# Side-chain swaps in a nanobody against VacJ

The target was the bacterial protein VacJ, possibly just one domain of it, and the binder was a 114-residue nanobody.

Target sequence: MHEFEKFGFVNRTALAIKPKKPFHDWLQSIEADDYGDYLKDSDVYLLPDYDDIKQMEAWLKKNFDLIFSEQLNQWYVDDSLWPQKRTFKMFNEWFDYWLCTMVSDTQQSQLSK

Starting nanobody: QVQLVESGGGLVQAEGSLRLSCLVSGDIPELLIVGWYRQAPGKQREFVARILRNGRLLYADSVRGRFTISKDNSKKTLYLQMGSLQPEDTAVYYCRLNLPKIYWGQGTQVTVSS

The predicted pose of the binder on its target:
């Protein structure tokens, strides 16, 4: 038995996402502040355990606003401050993202919520 | 009514440390989105540190590595640990709570002498 099987696979696919300038401009329109480390970080969302990228793309096109609104909610609970007409085109302009079909866990302990 | 009361300010020499506290009173479920801001005389109020709803910590570039924001939901208290203080950190420091509505404290003075 090779040692290559030390990593466990998670029964999920993943979306990694990073805000782009339009998101930062929206924050500036509410409060013109220095959010210095904001654009340096990314979030990962675990998606259903899809077999291929096309299924993940379809999920995202259908469900992008769950992600978009969760990102906005991190900053302002008052949704009257959010951009109101949120489209998939806008999502693609406001975020860089990539879809990952494989998620490996480098740790031995069980994931928790 | 929701009220925010800052404490822990004062006079300190350069390179010193202070810990600010912000006690939130009133009927709120939890500290959701919280932050510290400051206003030096003759300047606009500026962002210092914030905890986003998902727990992510943000700092202004001018304080990164010197200041640490934290919260204690059980005590409904927000903290700002300030280290390596410099005269340019002199300001009135305000805590802020962002539920749907935004609440501000009355401020606490921090004065850093050279």
């Amino acid at each position: 038995m090779h040692e290559f099987e030390k990593f466990g696979f998670v029964n999920r696919t993943a979306l990694a996402i990073k805000p782009k300038k339009p998101f930062h401009d929206w924050l500036q329109s509410i409060e013109a502040d220095d959010y210095g480390d904001y654009l340096k970080d990314s979030d990962v969302y675990l998606l259903p355990d899809y077999d291929d990228i096309k299924q993940m793309e379809a999920w995202l096109k259908k469900n992008f606003d769950l992600i978009f609104s969760e990102q906005l909610n991190q900053w302002y609970v008052d949704d009257s401050l959010w951009p109101q007409k949120r489209t998939f085109k806008m999502f693609n302009e406001w975020f860089d993202y990539w879809l990952c079909t494989m998620v490996s866990d480098t740790q031995q302990s069980q994931l928790s919520k | 009514q929701v009220q925010l009361v800052e404490s822990g300010g004062g006079l300190v020499q350069a390179e010193g440390s202070l810990r600010l506290s912000c006690l939130v009173s009133g009927d709120i479920p939890e500290l959701l989105i919280v932050g510290w801001y400051r206003q030096a005389p003759g300047k606009q109020r500026e962002f210092v540190a914030r905890i986003l709803r998902n727990g992510r910590l943000l700092y202004a570039d001018s304080v990164r590595g010197r200041f640490t924001i934290s919260k204690d939901n059980s005590k409904k208290t927000l903290y700002l640990q300030m280290g390596s203080l410099q005269p340019e950190d002199t300001a009135v420091y305000y805590c802020r709570l962002n539920l749907p509505k935004i609440y501000w404290g009355q401020g606490t003075q921090v004065t850093v002498s050279s």

Numbering runs sequentially along each chain, without an antibody scheme. The target site combined an acidic, mostly loop stretch from E31 to D43, including Y35 and Y38, with helical N73, Q74 and W75 and the loop residues Y76, V77 and D78.

All structures and outcomes here came from prediction, so effects on binding are plausible estimates and were never measured. Each design was compared with the parent sequence, the best one up to that point. Swapped positions always belong to the binder.

## 1. Positions 53 and 58

The swaps, both in CDR2, were R to I at position 53 and L to I at position 58. R53 had packed against target N73 and Q74, hydrogen bonding to N73 and the Q74 backbone, while L58 rested on target W75.

The design was superior by the score and became the parent sequence. I53 kept the packing and a backbone bond to Q74, and I58 touched Y35 as well as W75. Binder I33 also reached target Y76 and V77. Broader hydrophobic contact may have helped, though this design could not divide the credit.

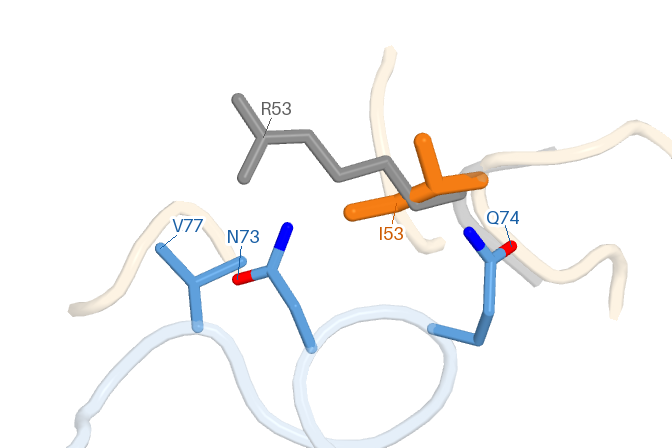
R to I at position 53 near target N73, Q74 and V77, with the old side chain gray, the new one orange and target residues blue. Here and below, any dashes link polar atoms that lie close in one sampled model; the text goes by what most predictions agree on, which may be fewer bonds.

## 2. Position 59

The swap was Y to F at position 59, where tyrosine only grazed target Y35 and G36.

The score was essentially unchanged, and the parent sequence stayed. Phenylalanine grazed the same residues, suggesting that the hydroxyl contributed little.

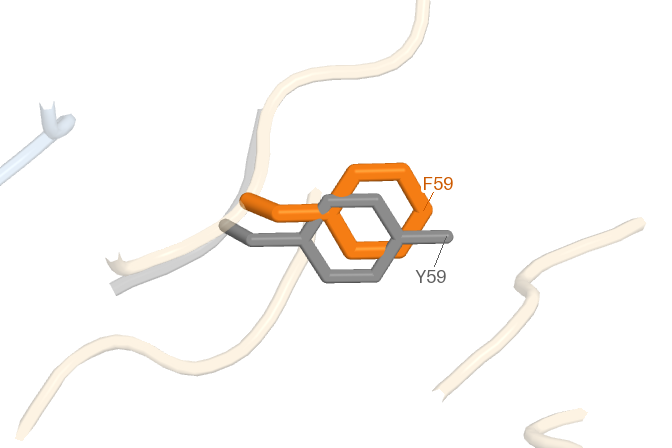
Y to F at position 59, with no target residue close enough to draw.

## 3. Positions 52 and 59

This design paired L to I at position 52 with Y to H at position 59. L52 had lain against target Q74 and W75, and Y59 at the fringe of Y35 and G36.

It was inferior by the score and was dropped. Both new residues kept those contacts, although binder I33 lost target V77. The contacts did not reveal which swap was responsible.

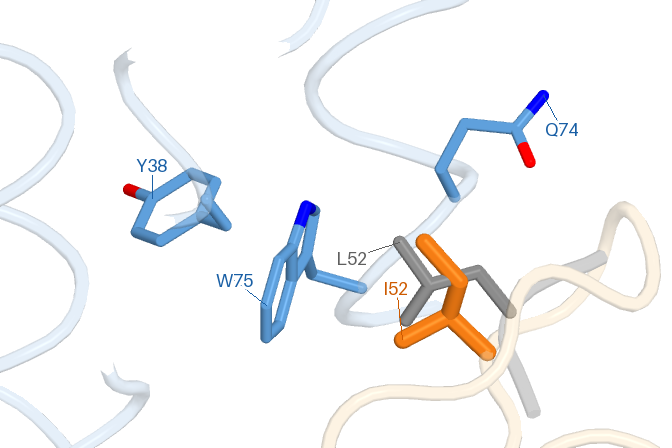
L to I at position 52 near target Y38, Q74 and W75.

## 4. Positions 52 and 53

Here L to Y at position 52 accompanied I to N at position 53. The leucine had packed on target Q74 and W75, the isoleucine on N73 and Q74.

By the score, the pair was far inferior, and no reliable complex was predicted. A bulky ring could have crowded the site, or a polar amide could have spoiled the packing.

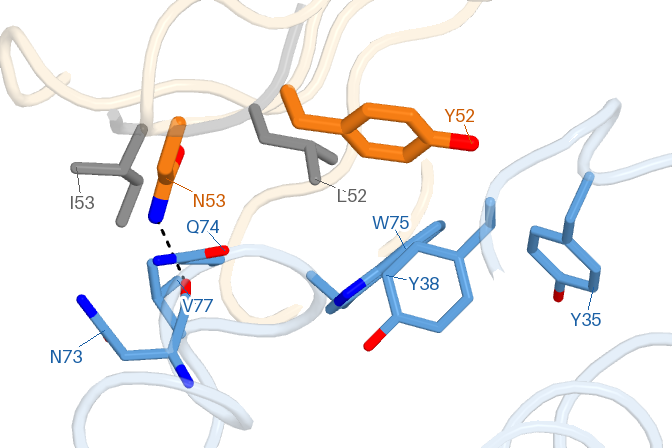
L to Y at position 52 and I to N at position 53 near target N73, Q74 and W75.

## 5. Position 58

The swap was I to S at position 58, which had contacted the rings of target Y35 and W75.

Serine proved far inferior by the score, leaving the binder's placement uncertain. Its small, polar side chain probably could not fill the space against those aromatics.

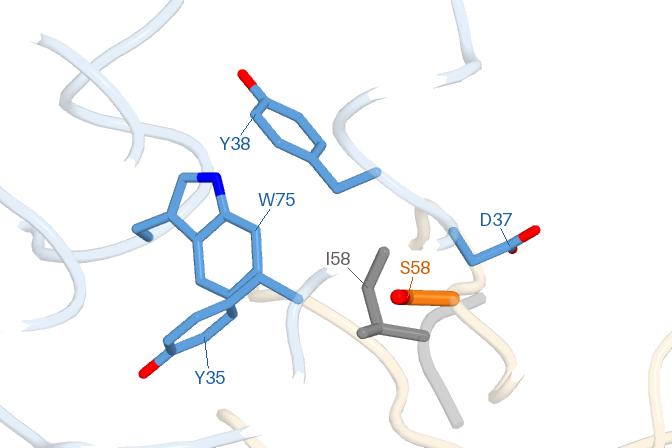
I to S at position 58 near target Y35, Y38 and W75.

## 6. Position 54

Next came N to D at position 54. The asparagine had packed against target Q74, with a backbone hydrogen bond to it.

The result was far inferior by the score, with no dependable docking. Aspartate is similar in shape but lacks the amide donor, and its charge may have been repelled by nearby target D43.

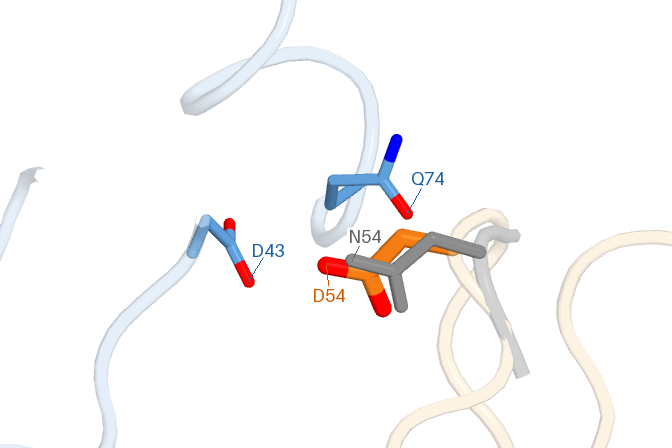
N to D at position 54, overlaid on the earlier pose, near target D43 and Q74.

## 7. Position 50

The swap was R to V at position 50 in CDR2, where arginine formed a salt bridge with target E31.

Valine was inferior by the score and was not kept. It merely brushed Y35, and binder I58 lost its packing on that ring. A new hydrogen bond from binder Y37 to target Y35 apparently could not offset these losses and the missing salt bridge.

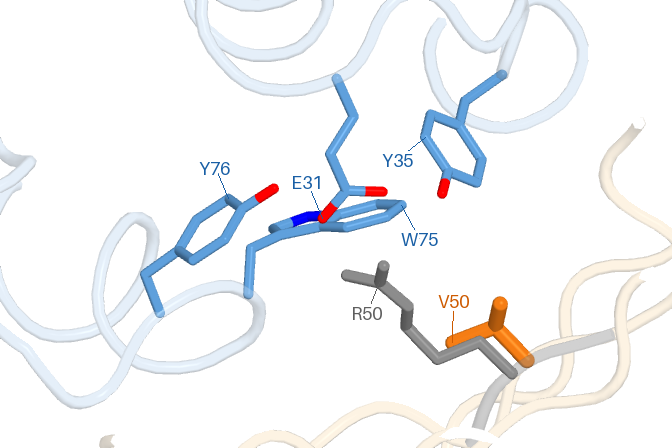
R to V at position 50 near target E31, Y35 and W75.

## 8. Position 52

This design made the L to Y swap at position 52 alone, replacing the leucine against target Q74 and W75.

It too was far inferior by the score and yielded no trustworthy complex. Tyrosine was therefore enough to account for design 4, probably through crowding, and N53 could not be judged.

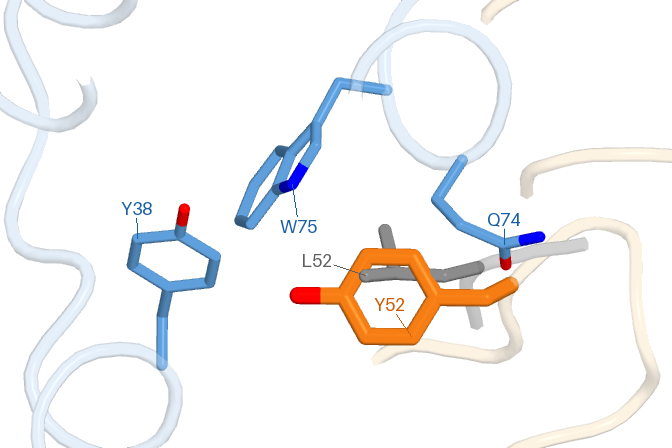
L to Y at position 52 near target Y38, Q74 and W75.

## 9. Position 99

In CDR3, the swap was L to D at position 99. The leucine had no consistent contact with the target.

Superior by the score, this design became the parent sequence. Aspartate made no consistent contact either, but binder F47 regained a backbone hydrogen bond to target D33, while binder P100 lost target D78. The contacts left the gain unexplained, although an effect on loop shape was possible.

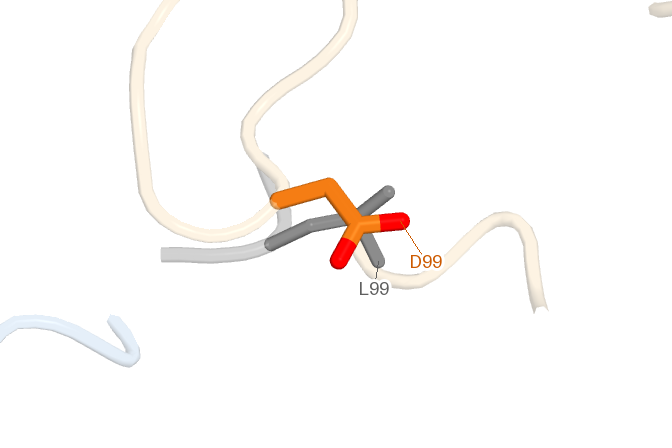
L to D at position 99, with no target residue close enough to draw.

## 10. Position 58

The swap was I to L at position 58, restoring the starting residue in place of one that touched target Y35 and W75.

The reversal was inferior by the score, so isoleucine stayed. Leucine reached only W75, and backbone bonds from binder F47 and D61 to target D33 and D34 disappeared, despite new bonds elsewhere. Isoleucine's branching seemed to fit the aromatic pair better, suggesting that it had contributed in design 1.

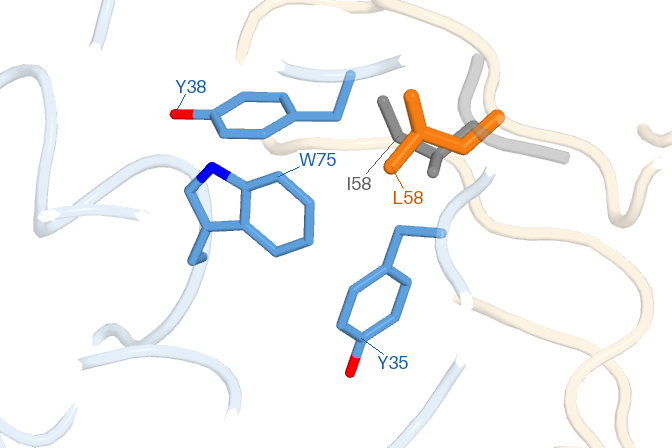
I to L at position 58 near target Y35, Y38 and W75.

## 11. Position 32

In CDR1, the swap was L to V at position 32, which lightly touched target V77.

The two sequences were about level by the score, and leucine remained. Valine made the same glancing contact, so side-chain length seemed to matter little here.

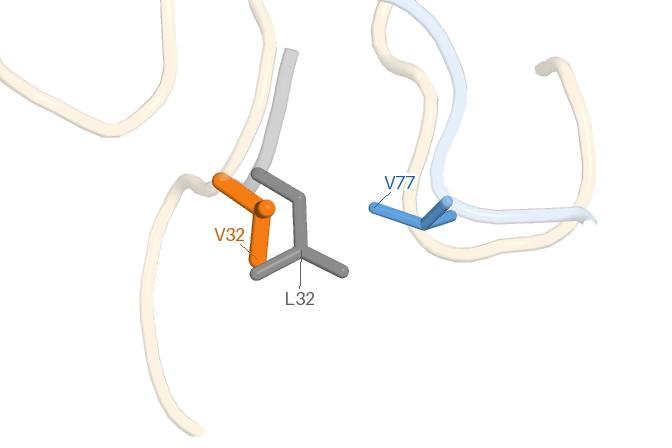
L to V at position 32 near target V77.

## 12. Position 52

This time the swap was L to R at position 52, again replacing the contact with target Q74 and W75.

Arginine came out far inferior by the score, and the prediction settled on no convincing arrangement. Like tyrosine, it was probably too large for a space that suited leucine, and it also brought a charge.

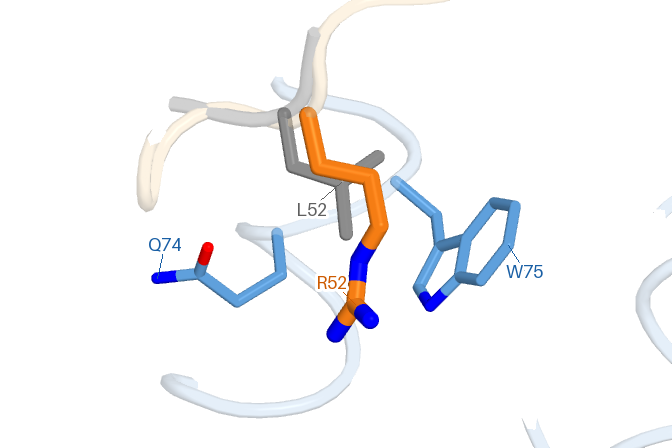
L to R at position 52 near target Q74 and W75.

## 13. Position 58

The swap was I to W at position 58, beside target Y35 and W75.

This design was inferior by the score and was set aside. Tryptophan packed on Y35, D37, Y38 and D41 and hydrogen bonded to the Y35 backbone, but it left W75. Binder F47 and D61 also lost their backbone bonds to the target. The larger ring apparently gained contacts at the expense of more useful ones.

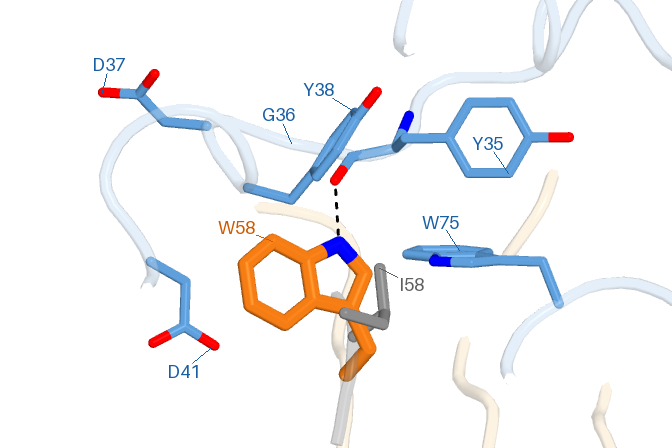
W in place of I at position 58, near target Y35, D37, Y38, D41 and W75.

## 14. Position 100

The swap was P to K at position 100 in CDR3, where proline rested against target V77.

Lysine was superior by the score and entered the parent sequence. It kept the V77 contact, while binder N98 gained a hydrogen bond to the target W75 backbone and binder I33 reached target Q74. With no new salt bridge seen, freeing the loop from proline's constraint was a plausible explanation.

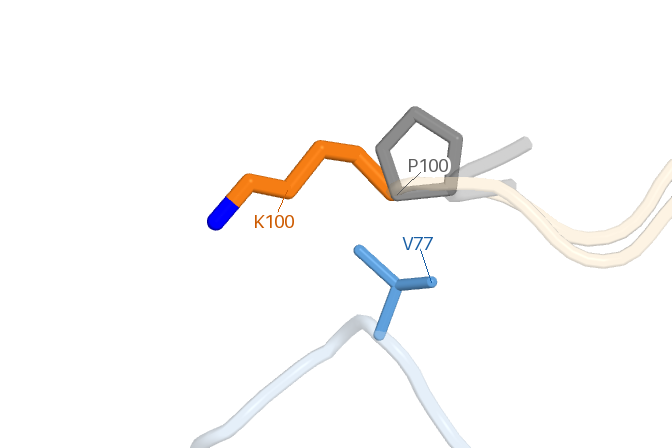
P to K at position 100 near target V77.

## 15. Positions 53 and 100

This design combined I to R at position 53 with K to E at position 100. I53 had contacted target N73 and Q74, and K100 target V77.

The score hardly moved, and neither swap was kept. R53 restored a hydrogen bond to N73, E100 only skimmed V77 and D78, and binder N98 shifted its bond from W75 to V77. Both positions may have been tolerant, or the effects may have cancelled.

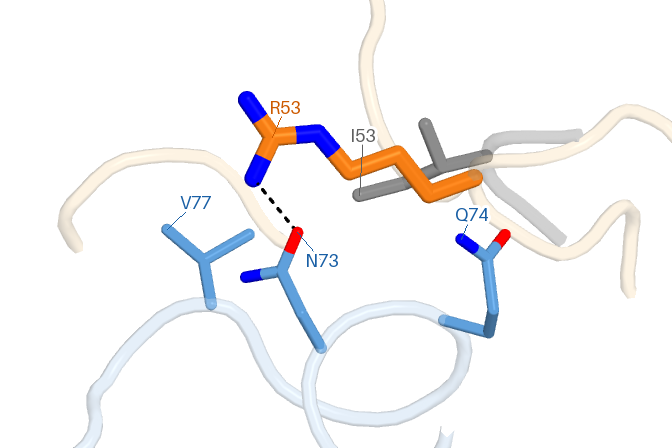
I to R at position 53 near target N73, Q74 and V77.

## 16. Positions 50 and 56

The swaps were R to K at position 50 and R to F at position 56. R50 had paired with target E31 and packed on W75. R56 had formed salt bridges with target D41 and D43 and a hydrogen bond to the S42 backbone.

The combination was far inferior by the score, with no credible binding geometry. Phenylalanine cannot form salt bridges, and lysine has less reach than arginine, so either swap could have been at fault.

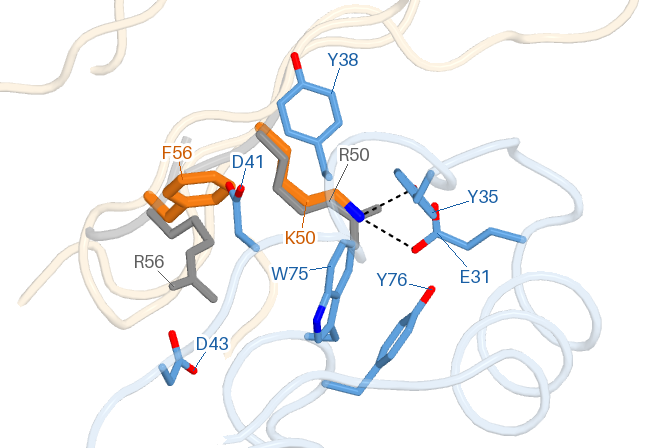
R to K at position 50 and R to F at position 56 near target E31, D41, D43 and W75.

## 17. Positions 53 and 99

Here I to L at position 53 came with D to G at position 99. I53 had packed on target N73 and Q74, and D99 by now lightly touched V77 and D78.

The score showed no clear difference, so the parent sequence stood. L53 additionally reached V77 and G99 grazed it, while binder R50 and N98 lost contacts with W75. The aspartate side chain appeared dispensable, at least in this pairing.

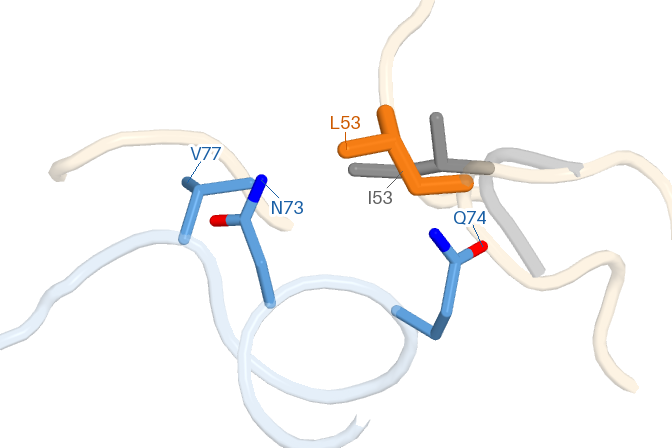
I to L at position 53 near target N73, Q74 and V77.

## 18. Position 99

The swap was D to R at position 99, at the edge of target V77 and D78.

Arginine was far inferior by the score, and the complex could not be placed with confidence. Attraction to D78 would have suggested otherwise. Since aspartate and glycine had been accepted and leucine was less favorable than aspartate, bulk may have disturbed the loop.

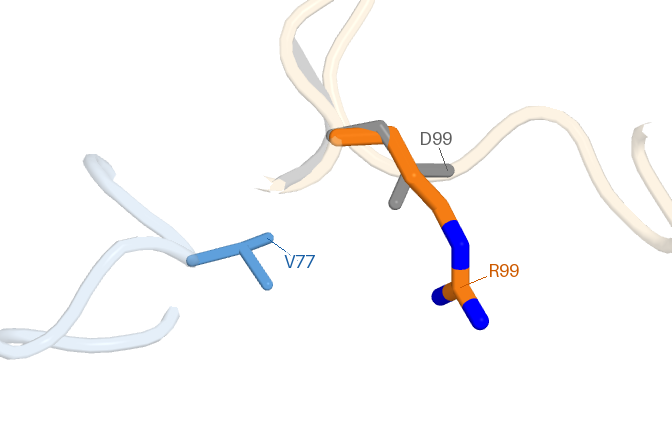
D to R at position 99, overlaid on the earlier pose, near target V77.

## What the target wants from a binder

Design 14 was the best overall, carrying I53, I58, D99 and K100. It was far superior to the start by the score, with a confidently predicted interface.

Final sequence: QVQLVESGGGLVQAEGSLRLSCLVSGDIPELLIVGWYRQAPGKQREFVARILINGRLIYADSVRGRFTISKDNSKKTLYLQMGSLQPEDTAVYYCRLNDKKIYWGQGTQVTVSS

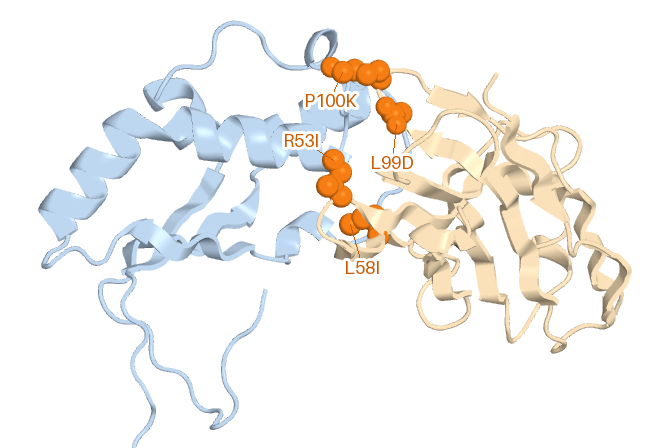
The final complex, with the target pale blue, the binder pale orange and side chains differing from the start as orange spheres.

The predictions favored medium-sized aliphatic side chains around target W75: leucine at binder position 52 and isoleucine at 58, which also reached Y35. Binder I33 and F47 supplied further packing, though neither was varied. Around this center, the modelled interface paired binder R50 and the untested R96 with target E31, and binder R56 with target D41 and D43, while neutral N54 bonded to target Q74.

In CDR3, the predictions favored a small residue at 99 and lysine over proline at 100. Positions 32, 53 and 59 appeared to allow some substitution. The choices to avoid for predicted binding were large residues at 52, serine or tryptophan at 58, aspartate at 54, arginine at 99, and loss of the arginine at 50, alone or together with that at 56.